# Mutating a minibinder against an Aureimonas DUF5666 protein

The target was a DUF5666 domain-containing protein from unclassified Aureimonas.

Target sequence: MTTPSQIDVSTLREGDVVTVRGKIIEMGKAGPLVSIDTLNPDPSGAFHHSRLDIVSVEPHPLKVGDRVLRGTSEVNIRAIAGEWAWTTWPNSESGAVSRLSDLVRA

Starting binder sequence: SSFRFRSLSEEERREEIKSAVFAVLTRYLTSAEQFEKVPRILSGFLEGEVVSVRELIERLREAEKTADPEIRKILRLMIEELSRMLSQ

Predicted starting complex, target first:
């Protein structure tokens, strides 16, 4: 079975860790040189996602400050303790305890 | 021998108690400050320590002795709710 990774880049968020596929382009004196830029074998600096072969994503853990969905409601994470979070409605001090497992990134 | 109904496993009982605690917290906590203080009292239990509902109530009563008035009120409400579980 040959199933290429299909990453929906619209779901990526700042802080996510991605795995990219590289190509060995040369065996250098100190070992292989690897290109991760699918369009330019001489990579430099940060790369736009369209130049990378992203094969997997590790979403960042939920953290204080994240905007998330609890069911259909947007809420903000204000504090985390173990498996629970204090979550508030936008622009409000009103809130409730939520399980982290019930929250989805917005 | 055993009772006529199925006994809960240790993991199932712990999850049942956690669900009841979560329900109490969602009903009675009203602020981030309360949230930051109350789970600390429960931390050993939340991290997998085997605790009966009676033991949890006793820990809440002990914590009540040193809690400030706002937290003490919340702890008493939690004790009342968990005590209702014992009557089931």
């Amino acid at each position: 079975m040959t199933t290429p990774s299909q990453i929906d880049v619209s779901t990526l968020r700042e802080g996510d860790v991605v795995t990219v596929r590289g190509k060995i382009i040369e065996m250098g004196k100190a070992g292989p040189l690897v290109s991760i830029d699918t369009l330019n074998p001489d990579p430099s600096g940060a790369f736009h996602h369209s130049r990378l072969d992203i094969v997997s994503v590790e979403p960042h853990p939920l953290k204080v400050g994240d905007r998330v969905l609890r069911g259909t409601s947007e809420v903000n994470i204000r504090a985390i303790a173990g498996e629970w979070a204090w979550t508030t409605w936008p622009n409000s001090e009103s809130g409730a305890v939520s399980r982290l497992s019930d929250l989805v990134r917005a | 021998s055993s009772f006529r109904f199925r006994s809960l496993s240790e993991e199932e009982r712990r999850e049942e108690i956690k669900s009841a605690v979560f329900a109490v917290l969602t009903r009675y906590l009203t602020s981030a400050e309360q949230f930051e203080k109350v789970p600390r009292i429960l931390s050993g239990f939340l991290e997998g320590e085997v605790v009966s509902v009676r033991e949890l109530i006793e820990r809440l009563r002990e914590a009540e002795k040193t809690a400030d008035p706002e937290i003490r009120k919340i702890l008493r409400l939690m004790i009342e709710e968990l005590s209702r579980m014992l009557s089931q």

All structures and binding effects described here came from computational prediction, not from experiments.

## p.Phe22Trp and p.Ser31Ile

The starting binder was the first template. Its Phe22, in helix 1, lay against target Trp84, Val97, Ser98 and Arg99, while its loop residue Ser31 grazed target Trp86. Together, p.Phe22Trp and p.Ser31Ile reduced predicted binding. The variant had no reliable docked position, so its contacts were unknown and neither mutation could be blamed individually.

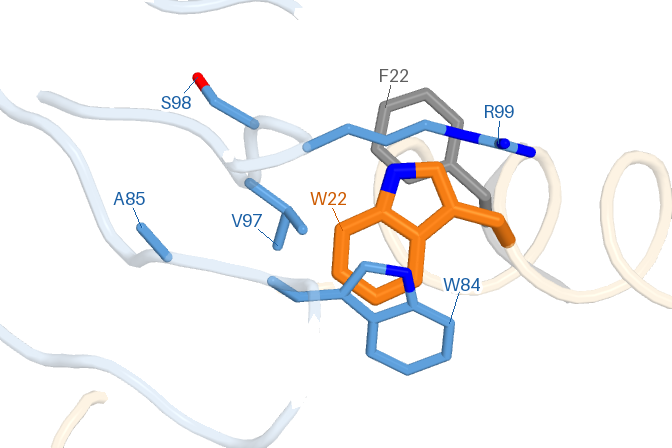
p.Phe22Trp is overlaid on the template's pose near target Trp84, Val97 and Arg99, with the old side chain gray, the new one orange and target residues blue. Each close-up shows one of several predicted models, with close polar atoms joined by dashes; only those that persist from model to model count as bonds in the text.

## p.Lys18Gly, p.Phe22Met, p.Phe35Tyr and p.Glu36Ile

Besides replacing Phe22, this variant changed Lys18, which formed a salt bridge with target Glu83, and two helix 2 residues. Phe35 nestled among target Ala79, Ile80, Ala81, Trp84, Ala85, Trp86 and Val97, and Glu36 brushed target Ala79. The modelled interaction got weaker, with no clear pose. Placing a tyrosine hydroxyl in largely nonpolar surroundings was one possible cost.

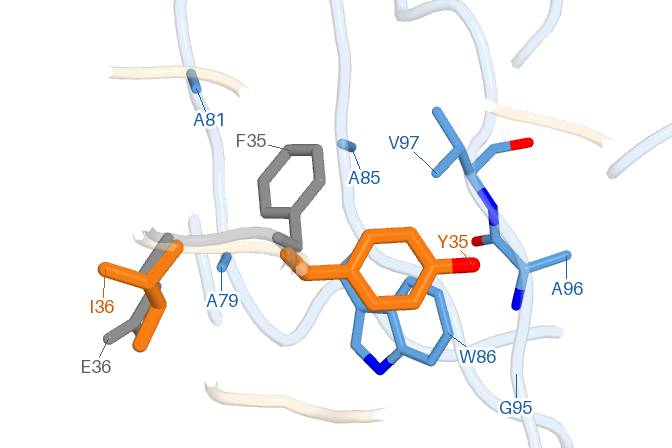
p.Phe35Tyr and p.Glu36Ile are overlaid on the template's pose near target Ala79, Trp86 and Val97.

## p.Leu25Ile

Binder Leu25, in helix 1, rested on target Trp84 and Val97. Its replacement was predicted to weaken binding and left the placement uncertain. Isoleucine is similarly hydrophobic but branches closer to the backbone, so shape probably mattered here.

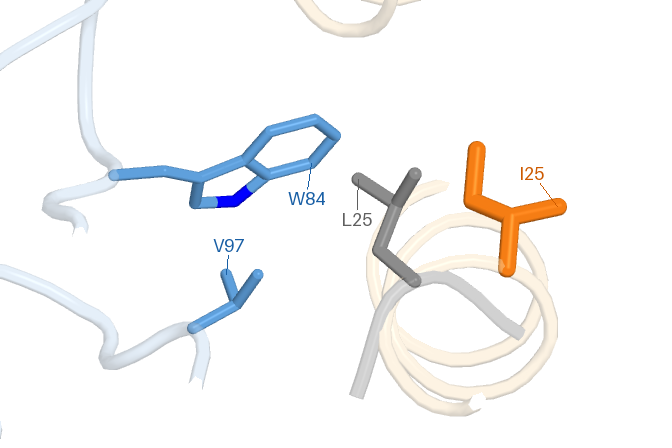
p.Leu25Ile is overlaid on the template's pose beside target Trp84 and Val97.

## p.Lys18Tyr, p.Ser19Tyr, p.Val21Ile and p.Leu46Phe

In the template, Lys18 paired with target Glu83, Ser19 hydrogen-bonded to target Arg99, and both Val21 and Leu46 touched target Trp84. Enlarging all four was expected to hurt. No dependable pose emerged, leaving crowding and lost polar contacts as untested explanations.

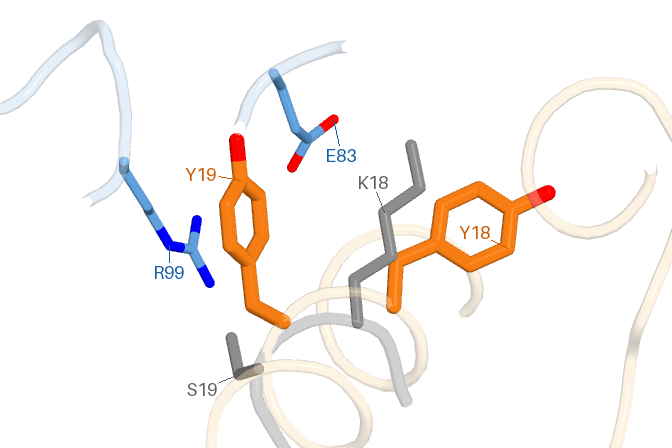
p.Lys18Tyr and p.Ser19Tyr are overlaid on the template's pose near target Glu83 and Arg99.

## p.Lys18Phe, p.Leu25Gln, p.Ser31Val and p.Phe35Asp

These mutations replaced the binder's salt-bridging Lys18, its lightly engaged Ser31, and Leu25 and Phe35, which both met target Trp84 and Val97. Predicted binding fell, and the binder could not be placed with confidence. Glutamine and aspartate plausibly suited this hydrophobic patch poorly, since burying polar groups without partners is costly.

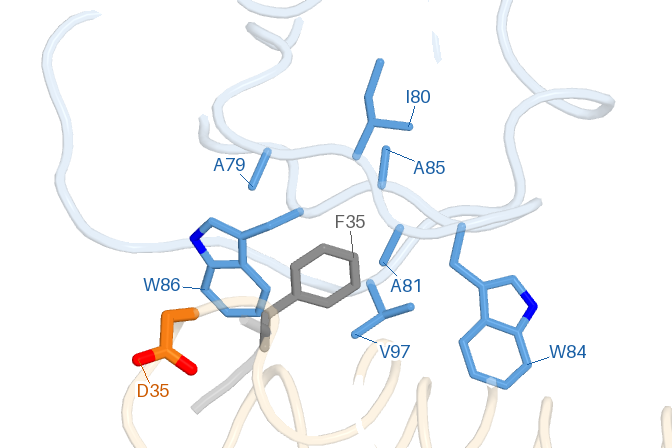
p.Phe35Asp is overlaid on the template's pose among target Ala79, Trp84, Trp86 and Val97.

## p.Phe22Tyr and p.Phe35Trp

Both binder phenylalanines contacted target Trp84 and Val97, and both were exchanged for other aromatics. The pair was predicted to be damaging. The docking was too uncertain to reveal contacts, but aromatic character alone seemed insufficient at one or both sites.

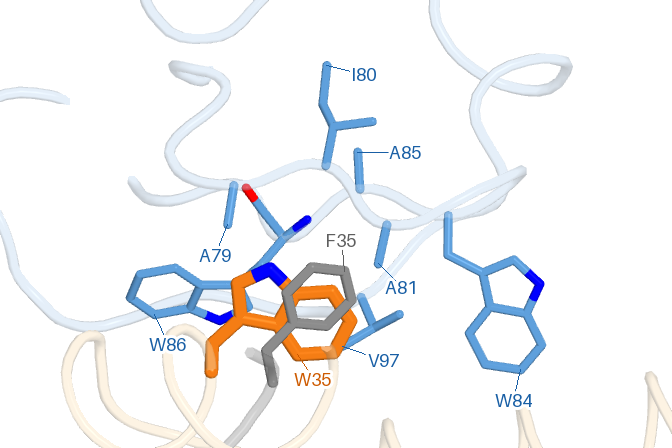
p.Phe35Trp is shown with target Ala79, Ala81, Trp84, Trp86 and Val97.

## p.Val21Arg

Binder Val21 offered a small hydrophobic surface to target Trp84. With arginine there, the modelled interaction weakened and had no well-defined geometry. A long, charged side chain may have been a poor substitute for that compact contact.

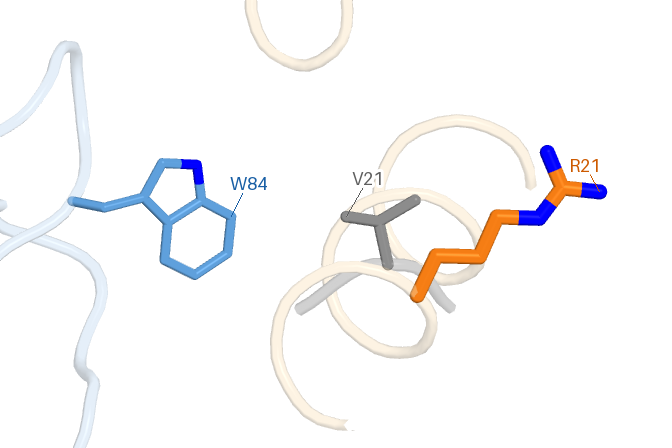
p.Val21Arg is shown beside target Trp84.

## p.Leu29Trp, p.Ala32Phe, p.Phe35Pro and p.Glu36Asp

The binder's loop residue Leu29 touched target Val97, Ala32 met target Trp86, Phe35 spanned the target's strands, and Glu36 skimmed target Ala79. Changing all four reduced predicted binding and gave no trustworthy pose. Proline at 35 removed a large ring and could have distorted helix 2, although its effect was not isolated.

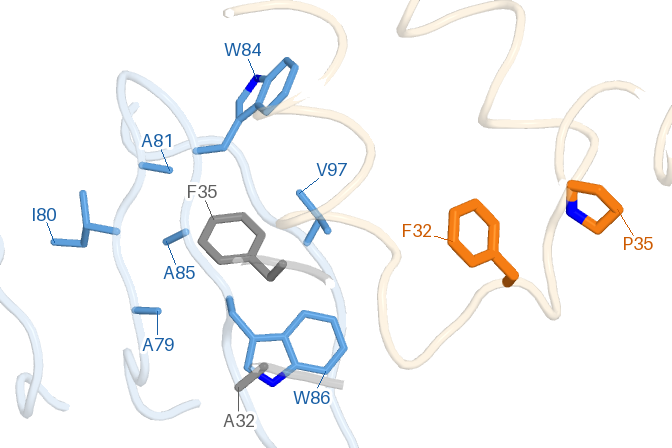
p.Phe35Pro and p.Ala32Phe are overlaid on the template's pose near target Ala79, Trp84 and Trp86.

## p.Val21Ala

This mutation shortened the binder's Val21 where it leaned on target Trp84. It was expected to hurt binding, and the variant's position was unresolved. Taken with the arginine result, this suggested that the starting template relied on valine's fit.

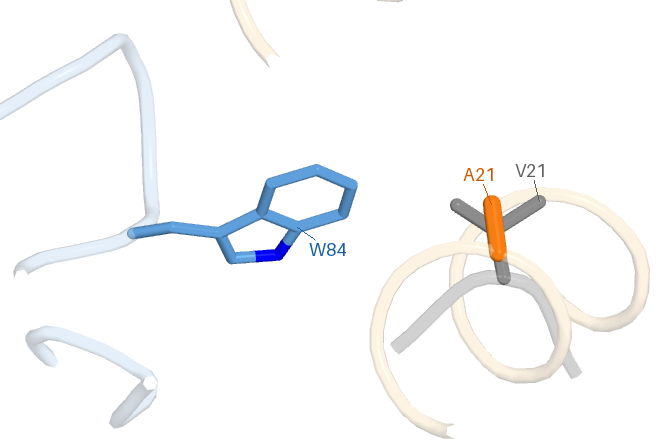
p.Val21Ala is overlaid on the template's pose beside target Trp84.

## p.Phe22Asp, p.Leu25Tyr, p.Leu42Gln and p.Leu46Thr

Binder Phe22 and Leu25 in helix 1, and Leu42 and Leu46 in helix 2, all contacted target Trp84. The substitutions were predicted to weaken binding. No convincing complex formed in the model, perhaps because every mutation brought a polar group toward the tryptophan's hydrophobic ring.

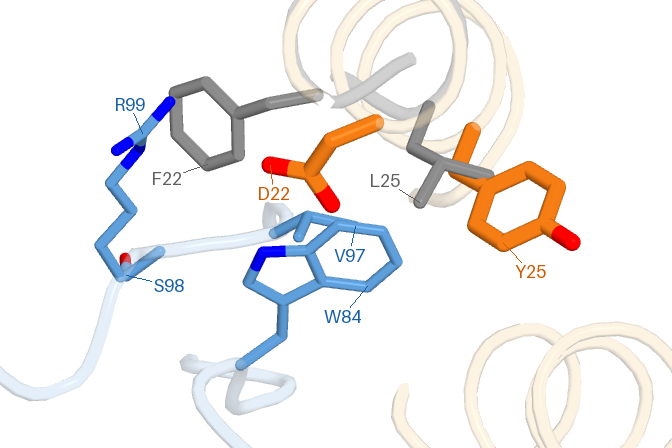
p.Phe22Asp and p.Leu25Tyr are overlaid on the template's pose near target Trp84, Val97 and Arg99.

## p.Phe22Leu

Here binder Phe22, lying against target Trp84, Val97, Ser98 and Arg99, was changed alone. Predicted binding was reduced, again without a reliable pose. Leucine kept the hydrophobicity, so the loss pointed to the size or flat shape of the phenyl ring.

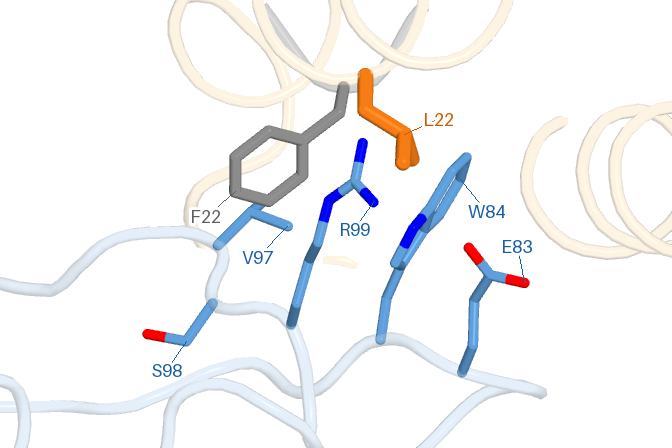
p.Phe22Leu is overlaid on the template's pose near target Trp84, Val97 and Arg99.

## p.Thr30Trp and p.Pro39Phe

Binder Thr30, in the loop, just reached target Trp86, and Pro39, in helix 2, sat on target Ala81. The pair was predicted to be tolerated, with binding essentially unchanged. Trp30 still only grazed target Trp86. Phe39 met target Trp84 as well as Ala81, but binder Leu42 left Trp84, so gain and loss may have cancelled. The starting design remained the template.

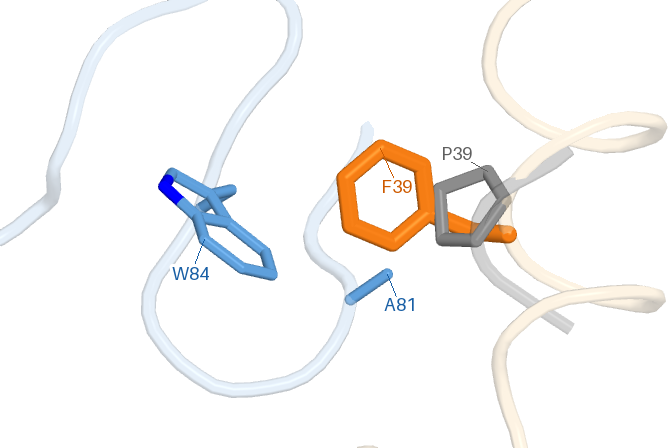
p.Pro39Phe is shown with target Ala81 and Trp84.

## p.Pro39Met

Binder Pro39, whose target partner was Ala81, was next replaced on its own. The modelled interaction got much stronger, and this variant became the template. Met39 reached target Ala81 and Trp84, while binder Leu42 lost Trp84 and Ser19 lost its hydrogen bond to target Arg99.

Phe39 had touched the same residues, so reach alone did not explain the gain. Flexible methionine may have fitted better than a rigid ring, though p.Thr30Trp clouded that comparison.

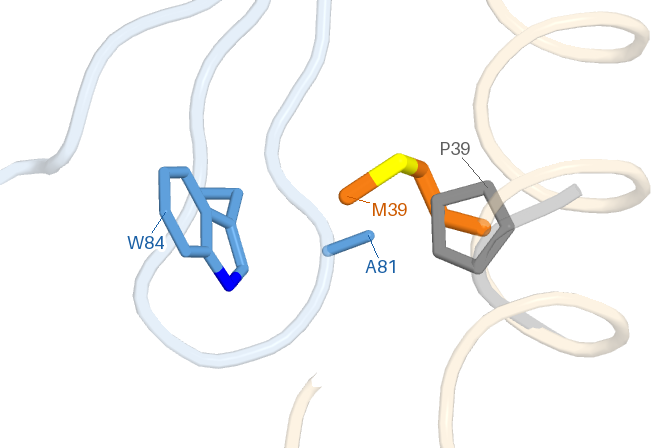
p.Pro39Met is shown with target Ala81 and Trp84.

## p.Leu29Arg, p.Ala32Ile, p.Met39Tyr and p.Leu46His

In the new template, Leu29 contacted target Trp86, Ala32 target Ala79, Met39 target Ala81 and Trp84, and Leu46 target Trp84. Predicted binding dropped sharply with these mutations, and the binder shifted.

Arg29 now met target Trp89, Ile32 target Ala79 and Trp86, and Tyr39 target Ala81 and Gly82, while His46 had no stable partner. Binder Thr26 gained target Trp84, and Thr30 hydrogen-bonded to target Trp86. These additions apparently could not offset the disrupted packing, including the departure of positions 39 and 46 from Trp84.

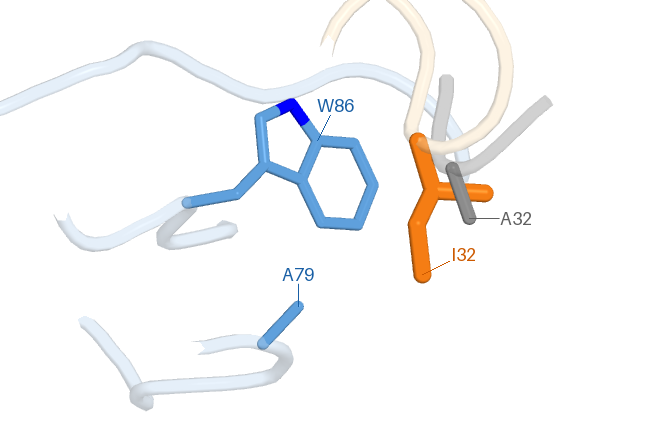
p.Ala32Ile is shown with target Ala79 and Trp86, with the old binder overlaid on the new pose.

## p.Leu29Phe

Binder Leu29 lay on target Trp86. Phenylalanine in its place was predicted to be damaging, and the template was kept. Phe29 retained target Trp86 and added Val97, so the contacts did not account for the decline.

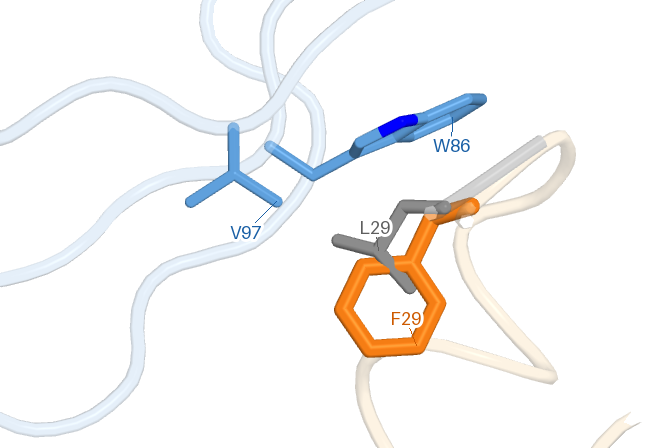
p.Leu29Phe is shown with target Trp86 and Val97, with the old binder overlaid on the new pose.

## p.Lys18Arg and p.Thr26Asp

Binder Lys18 now rested on target Trp84, close to the like charge of target Arg99. Further along helix 1, Thr26 touched target Gly95 and Ala96. The pair greatly improved predicted binding and was carried into the template.

Arg18 kept lysine's neighbours. Asp26 stayed on target Ala96 and hydrogen-bonded to the backbone of target Val97, while binder Leu46 lost target Trp84. A carboxylate can accept a hydrogen bond from an exposed strand's backbone NH, which may have anchored the helix, but the two mutations' contributions were not separated.

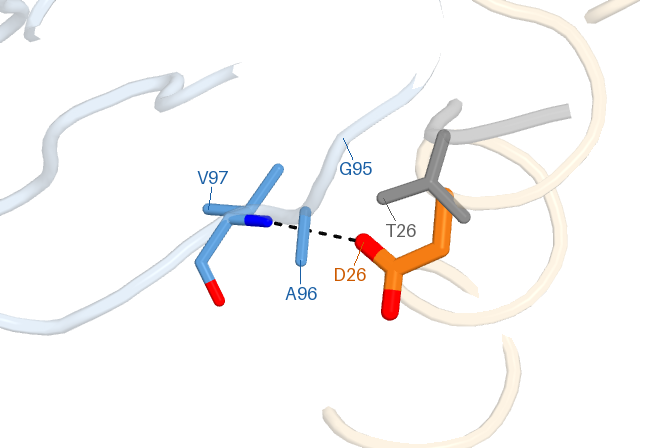
p.Thr26Asp is shown with target Gly95, Ala96 and Val97.

## p.Asp26Met and p.Met39Val

Binder Asp26 touched target Ala96 and bonded to the Val97 backbone, and Met39 bridged target Ala81 and Trp84. Replacing both was predicted to weaken binding greatly, so the template stood.

Met26 lay against target Val97 without the hydrogen bond, and the shorter Val39 reached only target Ala81. Binder Arg18 left target Trp84 and Arg99 for a salt bridge with Glu83. Binder Val21 gained target Trp84 and Phe22 gained target Ser98, but Leu25 lost target Val97. The losses at 26 and 39 were likely causes, in unknown proportion.

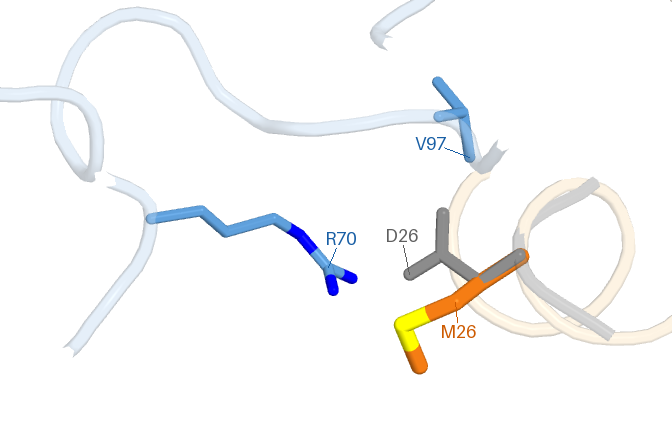
p.Asp26Met is shown with target Arg70 and Val97, with the old binder overlaid on the new pose.

## p.Ser19Asp, p.Val21Ala, p.Ala32Pro and p.Glu36Leu

Binder Ser19 and Val21 no longer had consistent target contacts. Ala32 lightly touched target Arg78, Ala79 and Trp86, and Glu36 grazed target Ala79. The combination was predicted to be advantageous and became the template.

Asp19 and Ala21 remained disengaged, whereas Pro32 settled against target Arg78 and Trp86, and Leu36 against target Ala79. Firmer nonpolar packing plausibly helped, and proline is often accommodated near a helix's start, though no mutation could be credited alone. p.Val21Ala had been unfavorable earlier, when valine still touched the target, so its effect probably depended on context.

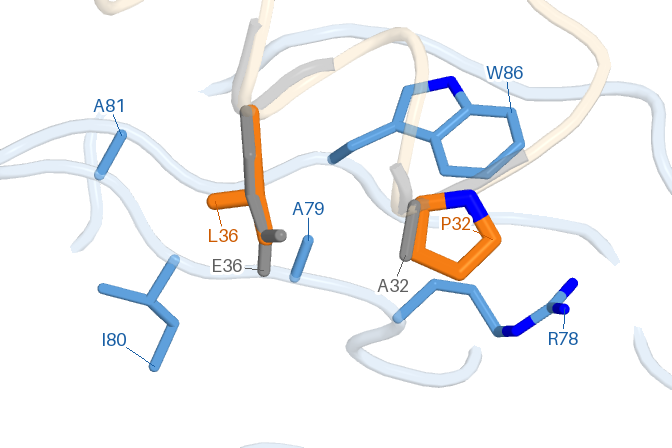
p.Ala32Pro and p.Glu36Leu are shown with target Arg78, Ala79 and Trp86.

## p.Phe22Ser, p.Leu25Pro, p.Asp26Glu and p.Phe35Asp

Binder Phe22 contacted target Trp84 and Val97, Leu25 and Asp26 also engaged Val97, and Phe35 retained its broad footprint on the target's strands. The modelled interaction became far weaker, with no credible pose, and the variant was dropped. Removing both rings and putting proline within helix 1 probably dismantled the interface's centre.

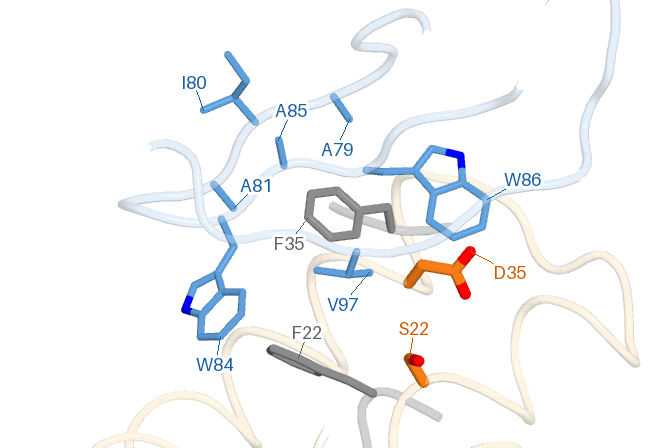
p.Phe35Asp and p.Phe22Ser are shown with target Ala79, Trp84, Trp86 and Val97.

## The final design

The best design combined p.Lys18Arg, p.Ser19Asp, p.Val21Ala, p.Thr26Asp, p.Ala32Pro, p.Glu36Leu and p.Pro39Met. Its interface was confidently modelled, and its predicted binding was far stronger than the starting binder's.

Final binder sequence: SSFRFRSLSEEERREEIRDAAFAVLDRYLTSPEQFLKVMRILSGFLEGEVVSVRELIERLREAEKTADPEIRKILRLMIEELSRMLSQ

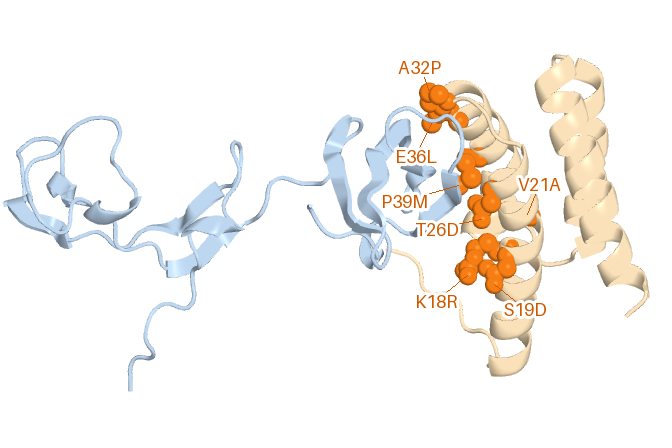
The whole final complex is shown with the target pale blue, the binder pale orange and side chains that differ from the start as orange spheres.

## What the target wanted from a binder

The predictions favored closely fitted hydrophobic side chains over the target's strands, especially around Trp84, Trp86 and Val97. On the binder, that meant Phe22, Leu25, Leu29 and Phe35. Even conservative single changes at 22, 25 and 29 reduced predicted binding, and every variant replacing Phe35 fared worse, though always alongside other mutations.

The clearest individual gain came from a long, flexible, nonpolar methionine at binder position 39, spanning target Ala81 and Trp84. Support from combined mutations favored Asp26 for bonding to the target's Val97 backbone, Arg18 against target Trp84, Pro32 against target Arg78 and Trp86, and Leu36 against target Ala79.

The predictions argued against polar residues or mid-helix prolines at the central hydrophobic positions, extra bulk at 29, and giving up Asp26 and Met39 together. Added contacts, including hydrogen bonds and a salt bridge, did not rescue predicted binding when that packing was disturbed.